Designing a minibinder against a CopG family regulator

Our target is a CopG family transcriptional regulator from Pseudomonadaceae, or possibly one domain of it. The site is a partly hydrophobic helical surface and the loops around it, and our binder has 90 residues. Every structure and outcome here is a computed prediction, with nothing measured at the bench.

Target sequence: MATKTSKRVGESSTTVSVGIRIDPKIKFALDIMGRLQKRSLTAVIEWAISNAIAQQTLDVDGRTLATVLDKVWSTDESGRLVLLALNLPEALTYDELRIWETIKATSGFWKASPDDTFNPVAENINVLTVSLYWPDLLSHVKKFKTSSTIVPMNEGDIIPFPLK

Starting binder: MLTRNKKQVKMLAKRLNAKFKKNGFNVTLTIDFDDDDDDVEAQAEAMIEQVEESLLEQADEDDDDDAEAVEKLLEDAAHILERFVYVRNQ

At the outset, the binder's first and third helices lie against the target's Leu128, Leu132, Tyr133 and Ile159. Each round alters the current lead, the best design so far, which initially is this one.

We begin with Lys72 to Tyr, in the binder's third helix, where the lysine hydrogen-bonds to the target's Thr75. Next to the current lead, the variant is predicted to bind about equally well. The tyrosine finds no lasting contact, so that hydrogen bond seems dispensable. We keep the starting design.

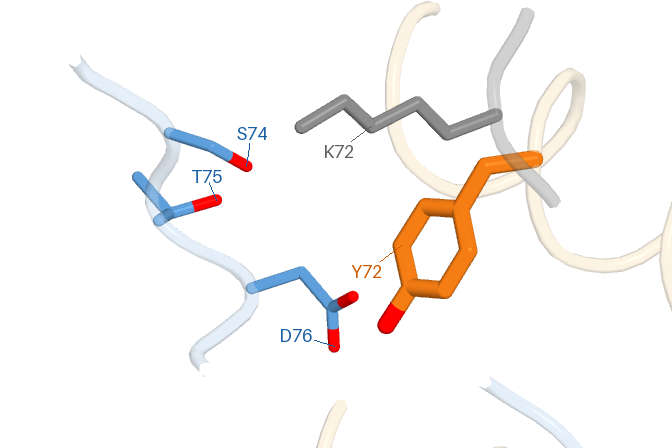
Lys72 to Tyr near the target's Ser74, Thr75 and Asp76, with the old side chain gray, the new one orange and target residues blue. Each close-up shows one of several predicted models, with close polar atoms joined by dashes; the description keeps to bonds found in a majority of the models.

Round two pairs Val9 to Ala with Arg83 to Leu. Val9, in the first helix, grazes the target's Ile159, while Arg83, in the third, rests on Ile159 and hydrogen-bonds to Thr129. The computed outcome is negative for binding. Both new residues still reach Ile159, but Leu83 cannot make the hydrogen bond, and the binder's Glu82 leaves the target's Phe161. New hydrogen bonds elsewhere apparently do not compensate. We cannot separate the two changes, and neither stays.

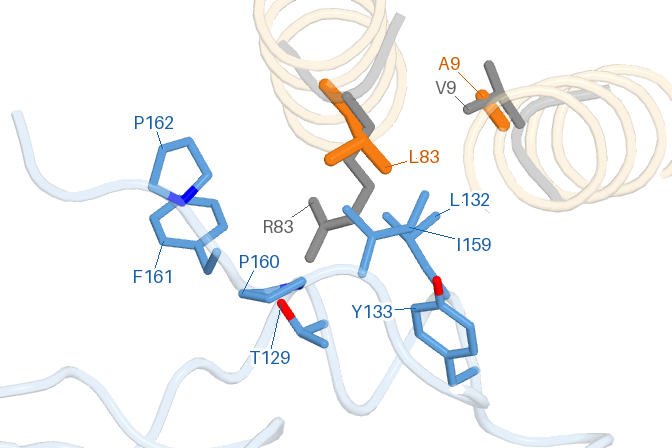
Arg83 to Leu and Val9 to Ala, with the target's Thr129, Ile159 and Phe161.

Next comes Arg83 to Glu alone, at that same contact with the target's Thr129 and Ile159. The modelled interface is far less stable, and we drop the change. No reliable bound arrangement emerges. A shorter, negative side chain probably suits this largely nonpolar patch poorly, especially on an already acidic binder.

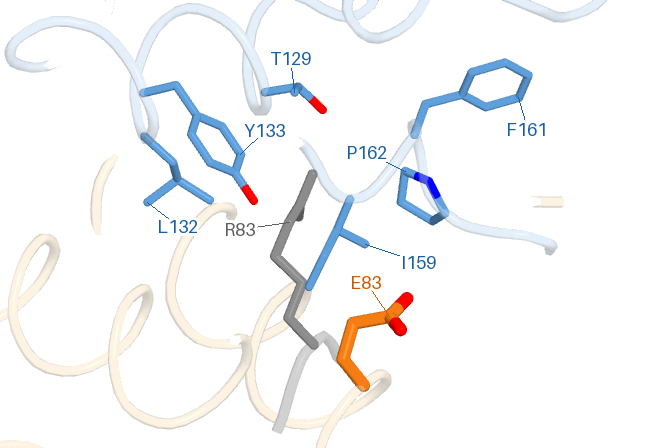
Arg83 to Glu, with the target's Thr129, Tyr133, Ile159 and Phe161.

Round four makes two changes in the first helix, Gln8 to Gly and Asn23 to His. Gln8 hydrogen-bonds to the target's Tyr133 and the backbone of Gly156, and leans on Ile159. Asn23 bonds through its backbone to the target's Arg8. This binder is expected to stick less well than the current lead, and is set aside. His23 keeps the backbone bond, whereas Gly8 loses both hydrogen bonds and only brushes Ile159. That makes glycine the likelier culprit, though the pair does not prove it.

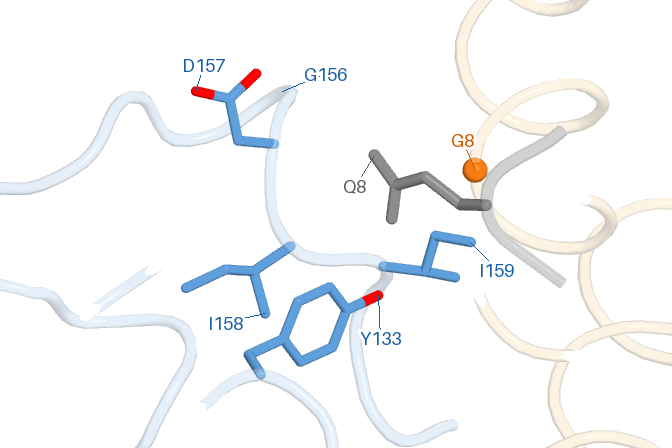
Gln8 to Gly, with the target's Tyr133, Gly156 and Ile159.

Now Tyr86 to Ile, late in the third helix, where the ring lies against the target's Ile159. Predicted affinity declines, so tyrosine stays. The isoleucine touches the target's Leu163 instead, suggesting that a shorter, branched side chain cannot cover Ile159 as the ring does.

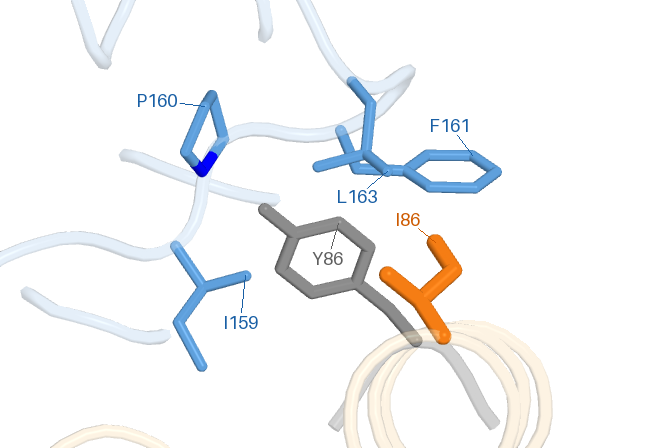
Tyr86 to Ile, with the target's Ile159, Phe161 and Leu163.

Round six tries Gln8 to Leu, replacing the amide that bonds to the target's Tyr133 and Gly156. Against the current lead, the variant is predicted to bind far worse, and we discard it. The model cannot place it with confidence. Leucine has similar bulk but no polar group, so both substitutions here point to a need for hydrogen bonding.

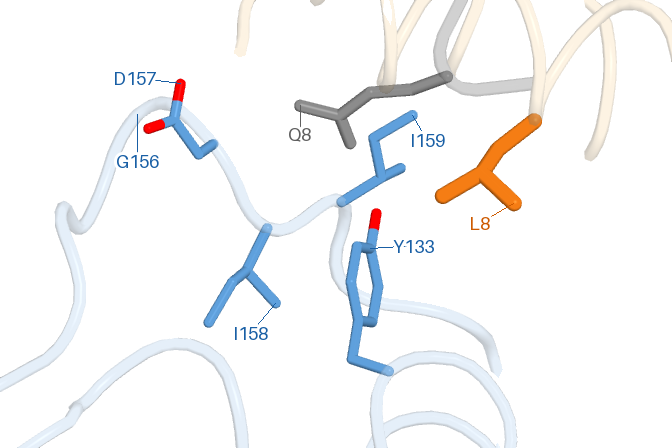
Gln8 to Leu, with the target's Tyr133, Gly156 and Ile159.

We turn to Asp76 to Leu in the binder's third helix, where the aspartate sits against the target's Leu132. The computed result is positive for binding. The new leucine touches both Leu128 and Leu132 of the target, and the gain plausibly comes from replacing a charge, which is costly to bury, with a matching hydrocarbon. This becomes the current lead.

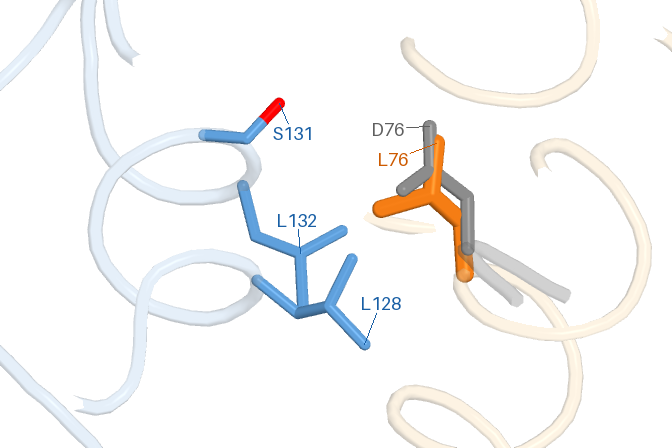
Asp76 to Leu, with the target's Leu128, Ser131 and Leu132.

Round eight is Lys19 to Pro, in the first helix, where the lysine only skims the target's Asp76 and Ser131. The predicted interface is less stable, and lysine stays. Proline holds no steady contact, although the binder's Arg83 picks up the target's Phe161. With so little contact to lose, the cost may come from proline disturbing the helix.

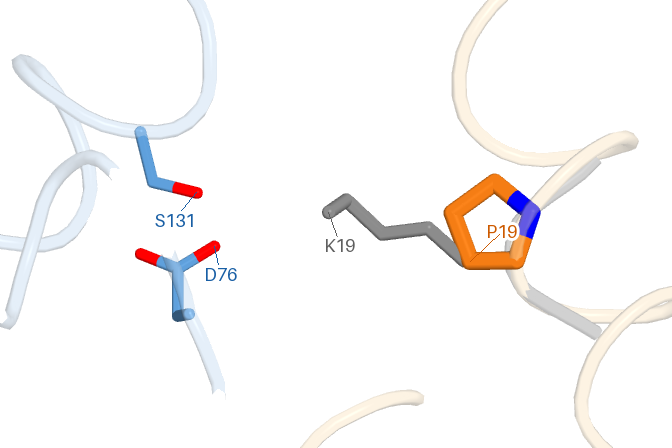
Lys19 to Pro, with the target's Asp76 and Ser131.

Round nine combines Lys72 to Phe and His79 to Phe in the third helix. In the current lead, Lys72 lightly touches the target's Thr75 and Asp76, and His79 rests on Leu128 and Phe161. The binder bearing both is predicted to stick better. Phe72 lies against the target's Asp76, Leu128 and Ser131, and Phe79 against Leu128, Thr129 and Leu132.

The binder also shifts. Its Lys19 gains a hydrogen bond to the target's Ser131 and its Asp65 one to Trp73, while its Arg4 and Gln8 lose their bonds to Asp157 and its Arg83 lets go of Thr129. Fuller coverage of the target's leucines is a likely explanation, but neither ring can take the credit alone. Both carry forward into the new lead.

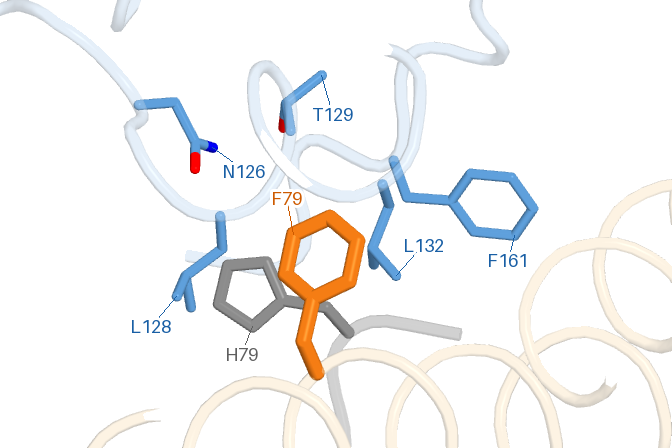
His79 to Phe, with the target's Leu128, Thr129, Leu132 and Phe161.

Next is Ala59 to Ile, in a binder loop that just reaches the target's Arg8. Predicted affinity holds steady, and the lead is unchanged. Isoleucine reaches Arg8 no better, so the extra bulk seems to find nothing to cover. The binder's Glu68 also loses a hydrogen bond to the target's Ser74, at no evident cost.

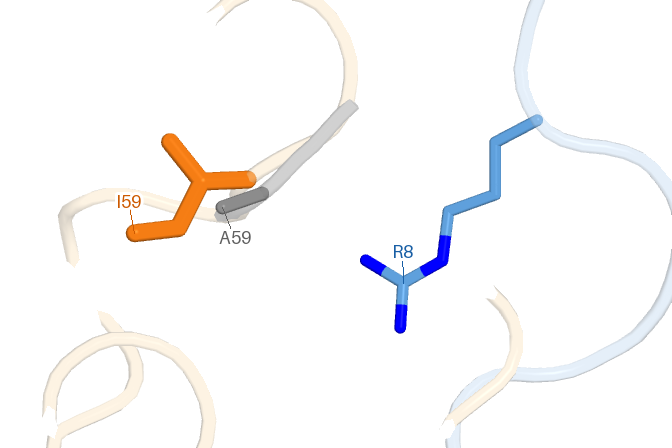
Ala59 to Ile, with the target's Arg8.

Round eleven tests Glu68 to Gln in the third helix, where glutamate hydrogen-bonds to the target's Ser74 and the backbone of Thr75. The variant is predicted to bind about as well as the current lead, which we retain. Glutamine keeps the backbone bond and trades the bond to Ser74 for another to Thr75, suggesting that the charge is unnecessary.

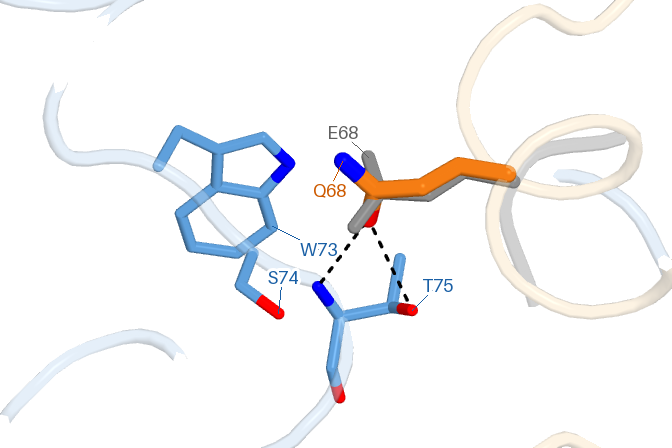
Glu68 to Gln, with the target's Trp73, Ser74 and Thr75.

Then Ser54 to Ala, in the second helix, removes a hydroxyl that bonds to the backbone of the target's Thr5. The computed outcome is flat for binding, and serine stays. Alanine settles against the target's Lys4, perhaps swapping one modest contact for another.

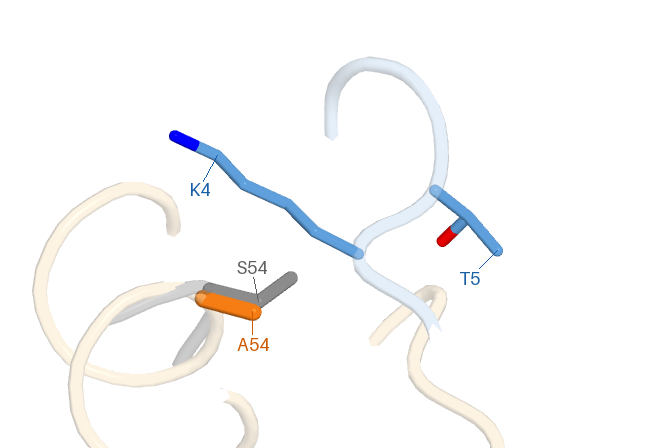
Ser54 to Ala, with the target's Lys4 and Thr5.

Round thirteen is Leu12 to Met, where the first helix presses on the target's Leu132 and Tyr133. The modelled interface is about as stable as before, so we keep leucine. Methionine loses Tyr133 but still covers Leu132, which may be enough.

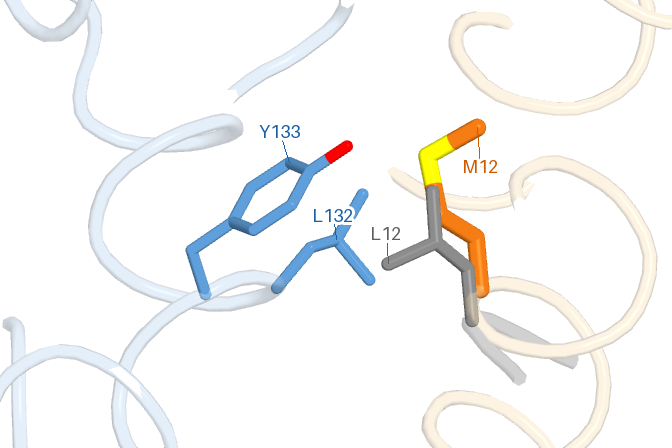
Leu12 to Met, with the target's Leu132 and Tyr133.

Now Glu68 to Gln comes together with Leu76 to Phe. Glu68 bonds to the target's Ser74 and Thr75, and Leu76 sits on Leu128 and Leu132. This binder is predicted to stick far less well than the current lead, and both changes are dropped. Phe76 keeps Leu128 but trades Leu132 for Ser131. The binder shifts, Gln68 has no stable contact, and the binder's Asp65 leaves the target's Trp73 and Thr75. Since Gln68 alone was neutral, the likely trouble is a ring too bulky for position 76.

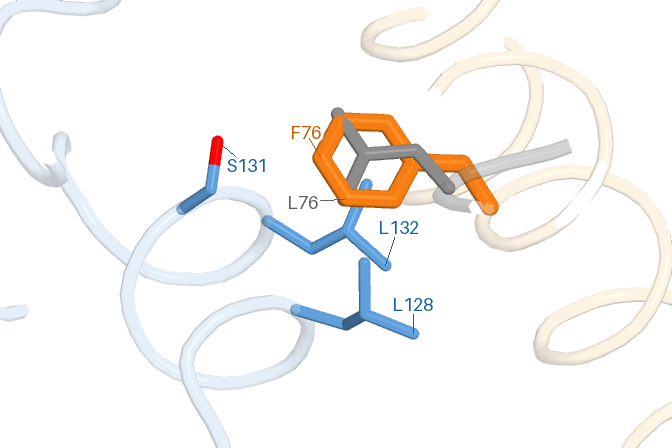
Leu76 to Phe, with the target's Leu128, Ser131 and Leu132.

Round fifteen shortens Glu57 to Asp, in the second helix, beside the target's Ser6. Expected affinity is essentially unchanged, and glutamate stays. Aspartate forms a salt bridge with the target's Lys7 instead, which may be too exposed to add much.

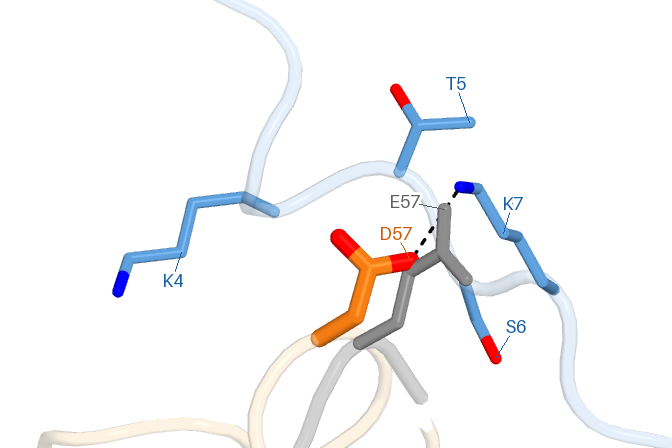
Glu57 to Asp, with the target's Ser6 and Lys7.

The best design overall is therefore the one from round nine, carrying Lys72 to Phe, Asp76 to Leu and His79 to Phe. It is predicted to bind far better than the start, with a confidently modelled interface.

Final binder: MLTRNKKQVKMLAKRLNAKFKKNGFNVTLTIDFDDDDDDVEAQAEAMIEQVEESLLEQADEDDDDDAEAVEFLLELAAFILERFVYVRNQ

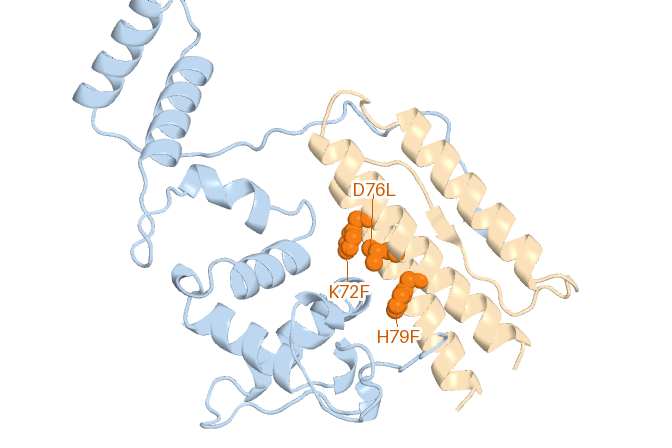
The whole final complex, with the target pale blue, the binder pale orange and the side chains changed from the start as orange spheres.

So what does this target want? The predictions favor nonpolar cover for its Leu128 and Leu132, with phenylalanines together at binder positions 72 and 79, leucine at 76, and leucine or methionine at 12. Near the target's Tyr133 and Ile159, they favor hydrogen-bonding glutamine at binder position 8, arginine at 83 and tyrosine at 86.

Around that core, the final model has salt bridges from the binder's Arg15, Lys19 and Asp66 to the target's Asp136, Asp76 and Arg8, respectively. The binder's Thr28 and Thr30 also pair with the target's N-terminal strand, though no round tests that pairing. The substitutions tried at binder positions 54, 57, 59 and 68 make little predicted difference on their own. In the binder, the predictions argue against leucine and probably glycine at 8, proline at 19, an acid at 83, isoleucine at 86, and either a charged aspartate or a large ring at 76.